Target, bacterial serine acetyltransferase: MKRMGEKLLDDYFKMRRYMEIRDKVAFFPPLKFLYNFLIDKMREKFIKVYSSDISPRCILGKKVKFPHPLGIVIGNGVTIEDNVSILQNVTIGAYHLDKKTPKTLIKKGTVLCAGAVILGSIEIGENVVIGANSIVSIDIPDNCVVVGVNRIKKKKIFDDYHV

Starting design, an 88-residue minibinder: MSEEEKKEERKKEMEEQEAFAVSKMLSLLSKLESGKLKGVSEKEIEKLEKILEVMMKLYKENGVPEETRKLWYEHYQELLDMIKAAAQ

Here is the predicted structure of the unmutated complex.
Amino acid sequence: MKRMGEKLLDDYFKMRRYMEIRDKVAFFPPLKFLYNFLIDKMREKFIKVYSSDISPRCILGKKVKFPHPLGIVIGNGVTIEDNVSILQNVTIGAYHLDKKTPKTLIKKGTVLCAGAVILGSIEIGENVVIGANSIVSIDIPDNCVVVGVNRIKKKKIFDDYHV
Amino acid sequence: MSEEEKKEERKKEMEEQEAFAVSKMLSLLSKLESGKLKGVSEKEIEKLEKILEVMMKLYKENGVPEETRKLWYEHYQELLDMIKAAAQ
Repeated sequence: MKRMGEKLLDDYFKMRRYMEIRDKVAFFPPLKFLYNFLIDKMREKFIKVYSSDISPRCILGKKVKFPHPLGIVIGNGVTIEDNVSILQNVTIGAYHLDKKTPKTLIKKGTVLCAGAVILGSIEIGENVVIGANSIVSIDIPDNCVVVGVNRIKKKKIFDDYHV
Repeated sequence: MSEEEKKEERKKEMEEQEAFAVSKMLSLLSKLESGKLKGVSEKEIEKLEKILEVMMKLYKENGVPEETRKLWYEHYQELLDMIKAAAQ
């Protein structure tokens, strides 16, 4: 029995095949209509089964990994190479939805930790780790780790403003 | 009946059969996607096969080129094969 992340990737390729056929028959309304129906149903399945919204226009490598296939959003113009791991609640959005051709590339070996948000038309290098809940809107070089830092402040105990 | 009227009648027949075939295909694809295809009979699938055969004949009679008909048939058959596999 396949793992759920492998099933998600299989479903993505099925949906992409429907889109490719729909585009091939775009001049022929009957088949275009039938394949549009199938694409719409696959997107509905992604919401219902995986709580995810993955565009059939993004490009996923055959060896992309989804250890926790939940809450994932991947928009148009995103390309993800093989051996990238995408954890739960990751958003790779079209920060530039008003651009005609937004492009984001995530190179091989990179790990997008839980809750990571990738915005804009950027490139994430090879073997990068994007830390949990990090928001990234700039290019990241190969072999880097993106992390948030903690700031520790002493909690004020009912600031006594002259009482 | 003029040649122009005969040509228009053949085109109308083709379009009507096409709409019929698409409607039947859509009904079965909807059941496939909702997981309700288990009760679809072999007879219903055979009816769809015959409907598609008539449609392909009408495409030929209306002058659709052979290469185009092969492409359309290939994709209609692919959809039918999906339905057959899910109905097993």

The site is largely helical. The target's Ile21, Pro30, Leu31, Phe33, Leu34, Tyr35, Phe37 and Leu38 form a mostly hydrophobic surface with Phe28, which sits in a loop. Lys14, Arg17, Tyr18, Lys24 and Lys41 add polar groups. The binder meets this surface mainly with helices 1 and 3.

Every structure and binding outcome here is computed, and none comes from experiment. Each candidate is made from, and compared with, the best design so far, called the template. Mutations are always in the binder, and the residues they contact belong to the target.

## Candidate 1

Is the binder predicted to bind better with E18G/P65S/W72Y/L79V? Glu18 in helix 1 rests on Phe28 and Pro30, while loop residue Pro65 has no steady contact. In helix 3, Trp72 covers Phe28 and Leu31, and Leu79 meets Leu34 and Tyr35.

No, predicted binding is worse. Tyr72 and Val79 keep the old contacts, and Tyr72 adds Phe27, but Gly18 only grazes Pro30. The binder's Met25 and Leu26 also lose Leu34. Glycine may loosen helix 1, though its effect is not isolated.

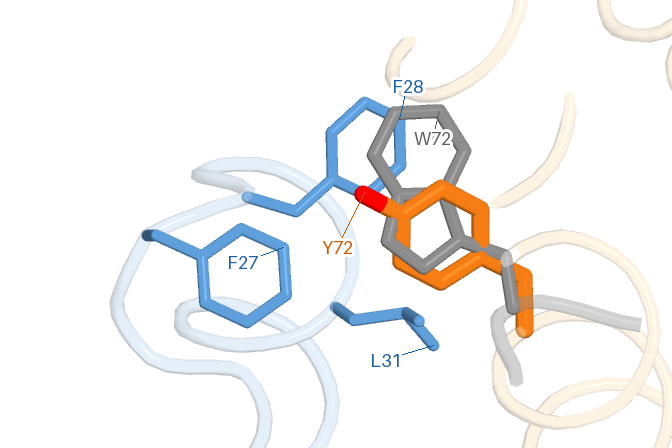
W72Y beside the target's Phe27, Phe28 and Leu31, with the old side chain gray, the new one orange and target residues blue. The close-ups each come from a single predicted structure, whose polar contacts are dashed; some don't hold up in repeat predictions, and the text doesn't count them.

## Candidate 2

Would you keep Y59M/W72F/H75Y/M82T or drop it? Tyr59 in helix 2 and Trp72 both touch Phe28. In helix 3, His75 lies against Ile21, Leu31 and Tyr35, and Met82 against Tyr18 and Leu38.

Drop it; predicted binding suffers badly. No reliable complex emerges, so the new contacts are unknown. Tyrosine may be too bulky at 75, or the smaller side chains may leave Phe28 poorly covered.

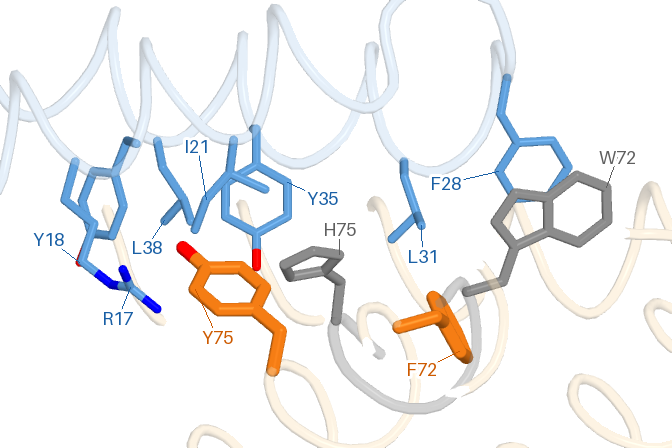
H75Y and W72F with target residues including Ile21, Phe28, Leu31 and Tyr35.

## Candidate 3

Is predicted binding gained or reduced with L26W/L29Y/E33R/L79V? Along helix 1, Leu26 touches Phe33, Leu34 and Phe37, Leu29 touches Phe37 and Leu38, and Glu33 lies against Lys41. Leu79 meets Leu34 and Tyr35.

It is predicted to be sharply reduced, and the binder's placement becomes uncertain. The large rings could crowd Phe37, and Arg33 would bring positive charge toward Lys41.

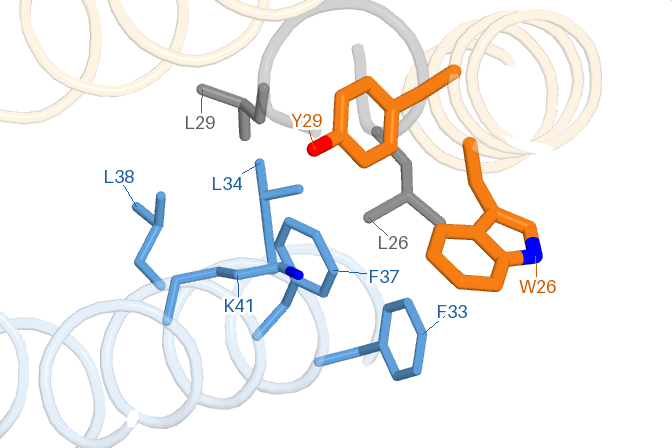
L26W and L29Y near the target's Phe33, Leu34, Phe37, Leu38 and Lys41.

## Candidate 4

Say we introduce M25Q/S30D/E78P: gain, loss or no real change? In helix 1, Met25 contacts Leu34 and Ser30 brushes Phe37. Glu78 in helix 3 forms a salt bridge with Arg17.

The prediction is a large loss, with no dependable pose. Proline cannot make that salt bridge and tends to break helices, while Gln25 and Asp30 would suit their hydrophobic neighbours poorly.

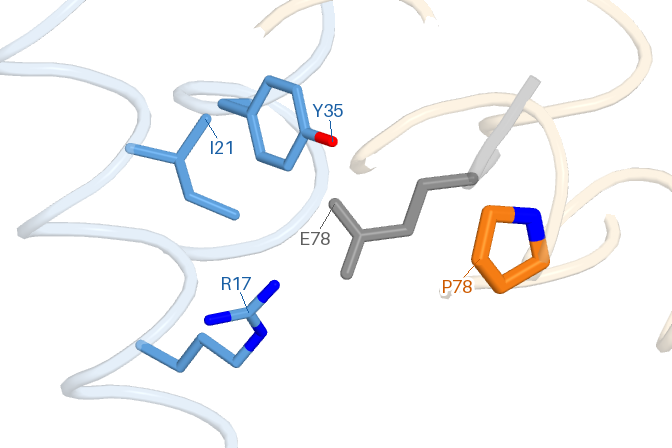
E78P with the target's Arg17, Ile21 and Tyr35.

## Candidate 5

Is Q17V/S30E/L71M a good or bad idea for predicted binding? Gln17 in helix 1 has no steady contact, Ser30 brushes Phe37, and Leu71 in helix 3 just reaches Lys24.

Neither, really; predicted binding holds steady, and the template stays. Glu30 now packs against Phe37 and Met71 against Lys24, while Val17 remains out of contact. Extra contact at these peripheral positions seems to add little.

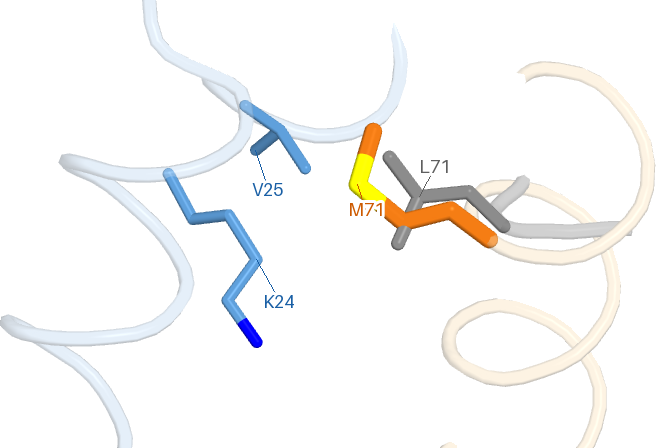
L71M beside the target's Lys24 and Val25.

## Candidate 6

Is E18V/L26V/Y76W/E78I expected to leave the binder worse than the template? Glu18 touches Phe28 and Pro30, Leu26 touches Phe33, Leu34 and Phe37, and Glu78 pairs with Arg17. Tyr76 in helix 3 spans Phe28, Leu31 and Leu34.

Yes, it is predicted to bind far worse, and no trustworthy pose is found. Tryptophan may not fit where Tyr76 sits, and Ile78 offers Arg17 no countercharge.

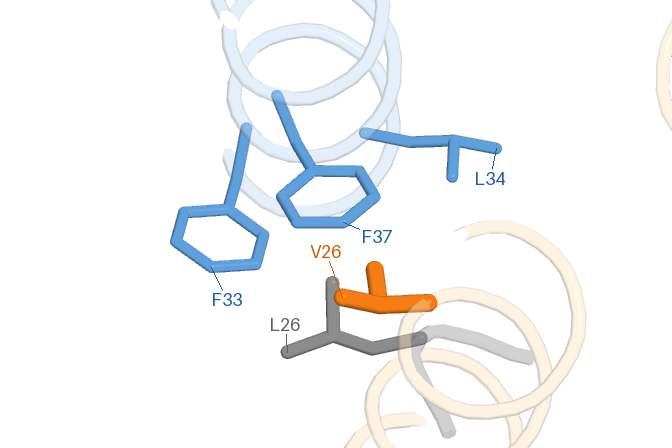
L26V facing the target's Phe33, Leu34 and Phe37.

## Candidate 7

Is the binder predicted to bind better with H75L/L79V/M82E? His75 touches Ile21, Leu31 and Tyr35, with a backbone hydrogen bond to Tyr35. Leu79 meets Leu34 and Tyr35, and Met82 meets Tyr18 and Leu38.

Yes, predicted binding is better, and this becomes the template. Leu75 and Val79 preserve those contacts. Glu82 keeps the packing and adds a salt bridge to Lys14 and a hydrogen bond to Tyr18. Those bonds plausibly help, as may leucine's hydrophobicity at 75, but the contributions cannot be separated. The gain comes despite the binder's Glu33 lying near the target's like-charged Glu44.

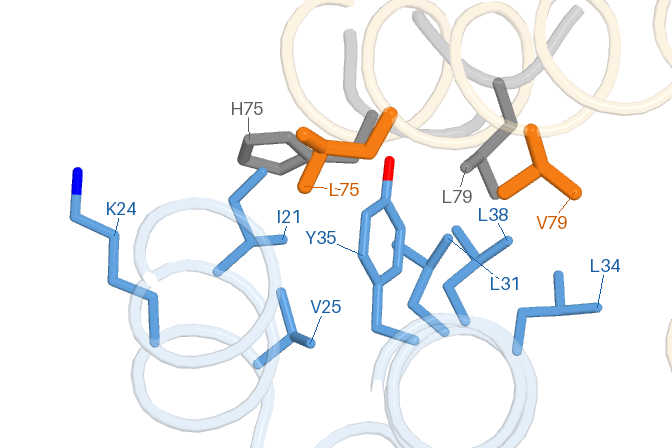
H75L and L79V with target residues including Ile21, Leu31, Leu34 and Tyr35.

## Candidate 8

Would you keep E33R/W72K/L75T or drop it? Glu33 lies against Lys41 and near Glu44, Trp72 covers Phe28 and Leu31, and Leu75 touches Ile21, Leu31 and Tyr35.

Drop it; predicted binding falls steeply, leaving the pose unresolved. Lys72 and Thr75 would bring charge and polarity to a hydrophobic patch. Arg33 might relieve repulsion from Glu44 only to meet it from Lys41.

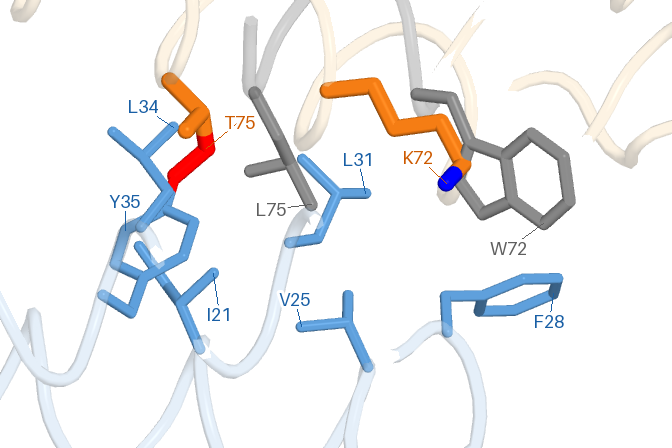
L75T and W72K with target residues including Ile21, Phe28, Leu31 and Tyr35.

## Candidate 9

Is modelled binding gained or reduced with L26I/L29Q/E78Q? In this template, Leu26 touches Leu34 and Phe37, Leu29 touches Phe37 and Leu38, and Glu78 pairs with Arg17.

It is greatly reduced in the prediction, which gives no credible complex. The sizes change little, so chemistry may matter more: Gln29 makes a hydrophobic contact polar, and Gln78 removes the charge facing Arg17.

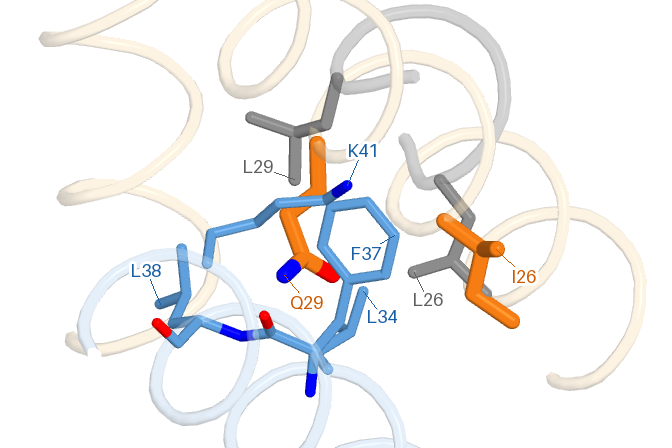
L26I and L29Q near the target's Leu34, Phe37, Leu38 and Lys41.

## Candidate 10

Say we introduce L26A/S30T/K31E/W72Y: gain, loss or no real change? Leu26 touches Leu34 and Phe37, Ser30 brushes Phe37, Lys31 in helix 1 has no steady contact, and Trp72 covers Phe28 and Leu31.

The prediction is a gain, making this the new template. Ala26 retains only Phe37, Thr30 grazes Phe37 and Lys41, Glu31 stays out of contact, and Tyr72 keeps Phe28 and Leu31. The binder's Val22 picks up Phe33, while its Glu18 loses Phe28. A smaller residue at 26 may let helix 1 settle differently, but the contacts do not clearly explain the gain.

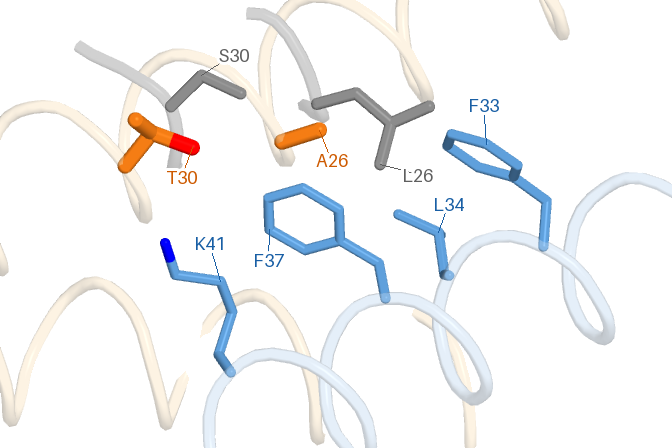
L26A and S30T beside the target's Phe33, Leu34, Phe37 and Lys41.

## Candidate 11

Is V22Q/L29Y/Y72M a good or bad idea? Val22 in helix 1 nestles against Pro30, Phe33 and Leu34. Leu29 touches Phe37, and Tyr72 covers Phe28 and Leu31.

It is a bad idea; expected affinity drops sharply, and the binder has no clear placement. Gln22 is longer and polar, Tyr29 is bulkier, and Met72 lacks a ring to set against Phe28. Any of these could be responsible.

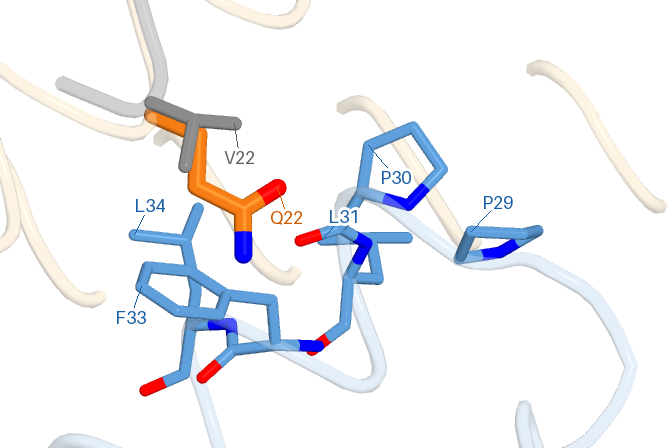
V22Q with target residues including Pro30, Phe33 and Leu34.

## Candidate 12

Is L29V/L71E/Y76Q expected to leave the binder worse than the template? Leu29 touches Phe37, Leu71 just reaches Lys24, and Tyr76 spans Phe28, Leu31 and Leu34.

Yes, predicted binding is much worse, with no reliable pose. Glu71 could in principle pair with Lys24, but Gln76 gives up a broad aromatic surface and Val29 may fall short of Phe37.

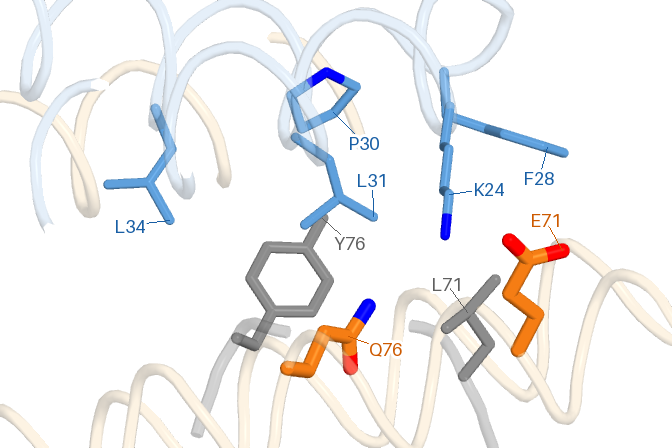
Y76Q and L71E with target residues including Lys24, Phe28, Leu31 and Leu34.

## Candidate 13

Is the binder predicted to bind better with E15I/V40Q/L75A? Neither Glu15 in helix 1 nor Val40 in a loop has a steady contact. Leu75 touches Ile21, Leu31 and Tyr35.

No, predicted binding is about the same, so the template stays. Ile15 and Gln40 remain out of contact. Ala75 loses Ile21 but keeps Leu31, Tyr35 and the backbone hydrogen bond, which needs no particular side chain. The binder's Leu71 gains Val25 and Phe27, and its Glu18 regains Phe28, perhaps compensating.

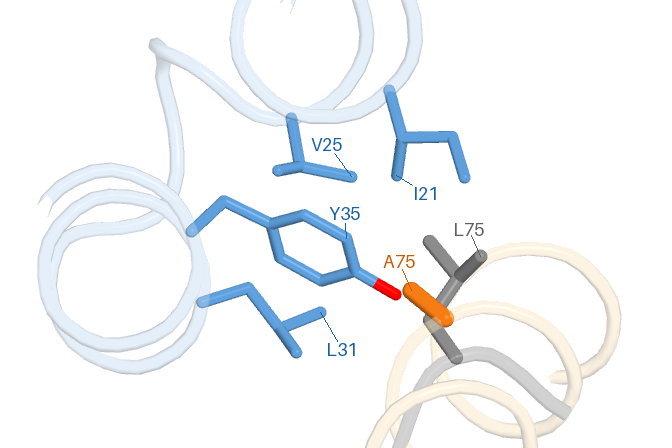
L75A with the target's Ile21, Val25, Leu31 and Tyr35.

## Candidate 14

Would you keep E18V/A26M/L29V/E78W or drop it? Glu18 rests on Pro30, Ala26 and Leu29 both touch Phe37, and Glu78 pairs with Arg17.

Drop it; predicted binding suffers heavily, and the pose is uncertain. Trp78 forfeits the salt bridge, while the two valines, which favor helices less, could unsettle helix 1.

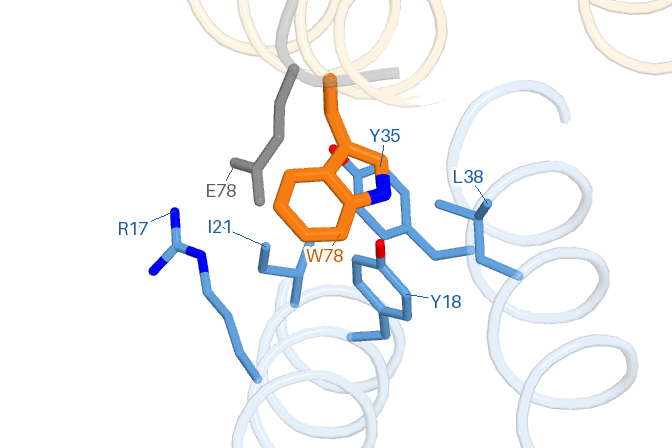
E78W with target residues including Arg17, Tyr18, Ile21 and Tyr35.

## Candidate 15

Is computed binding gained or reduced with Y59R/L75V/Y76D? Tyr59 touches Phe28, Leu75 touches Ile21, Leu31 and Tyr35, and Tyr76 spans Phe28, Leu31 and Leu34.

It is predicted to be severely reduced, with no dependable complex. Since position 75 tolerates alanine, the likelier cause is replacing the aromatic rings beside Phe28 with charged groups.

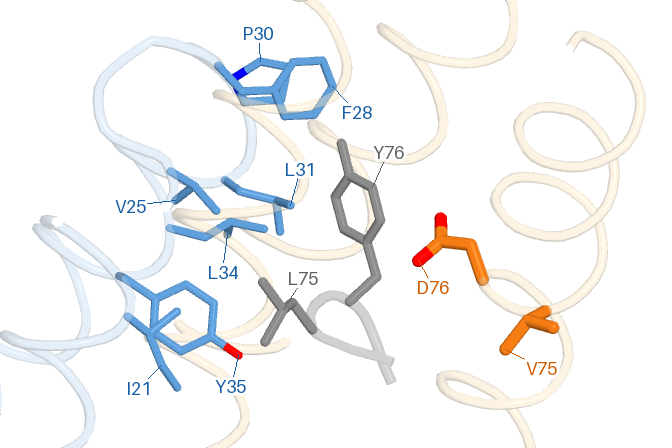
L75V and Y76D with target residues including Ile21, Phe28, Leu31, Leu34 and Tyr35.

## What the target wants

The best design is candidate 10, which carries L26A/S30T/K31E/W72Y/H75L/L79V/M82E. Its modelled interface is confident, and it is predicted to bind better than the start.

Final sequence: MSEEEKKEERKKEMEEQEAFAVSKMASLLTELESGKLKGVSEKEIEKLEKILEVMMKLYKENGVPEETRKLYYELYQEVLDEIKAAAQ

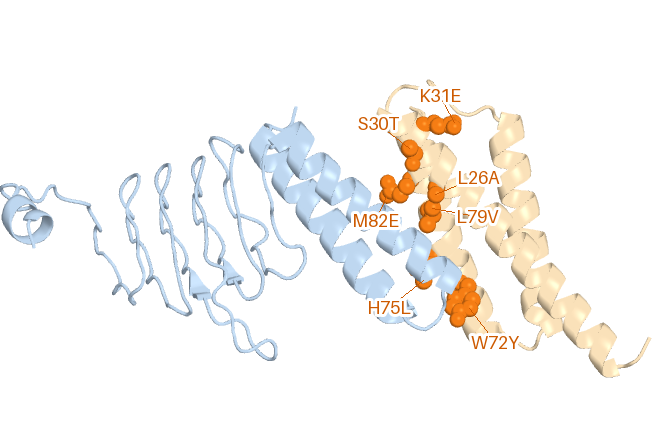
The final complex, with the target pale blue, the binder pale orange and side chains that differ from the start as orange spheres.

The predictions favor aromatic binder residues around the target's Phe28: Tyr59, Tyr76, and tyrosine or tryptophan at 72. Along helix 1 they favor Val22, Met25, Ala26 and Leu29 against the patch formed by Pro30, Phe33, Leu34 and Phe37. In helix 3, leucine or alanine serves at 75 and valine at 79, both beside Tyr35. Acidic residues suit the positive edges, with Glu82 facing Lys14 and Tyr18, Glu78 facing Arg17, and Glu33 facing Lys41.

Every candidate that replaces Leu29, Tyr59, Tyr76 or Glu78 is predicted to bind far worse, although each carries other mutations too. The predictions therefore favor preserving these residues and avoiding charged or polar substitutions in the hydrophobic centre, arginine at 33, and glycine or proline in the contact helices.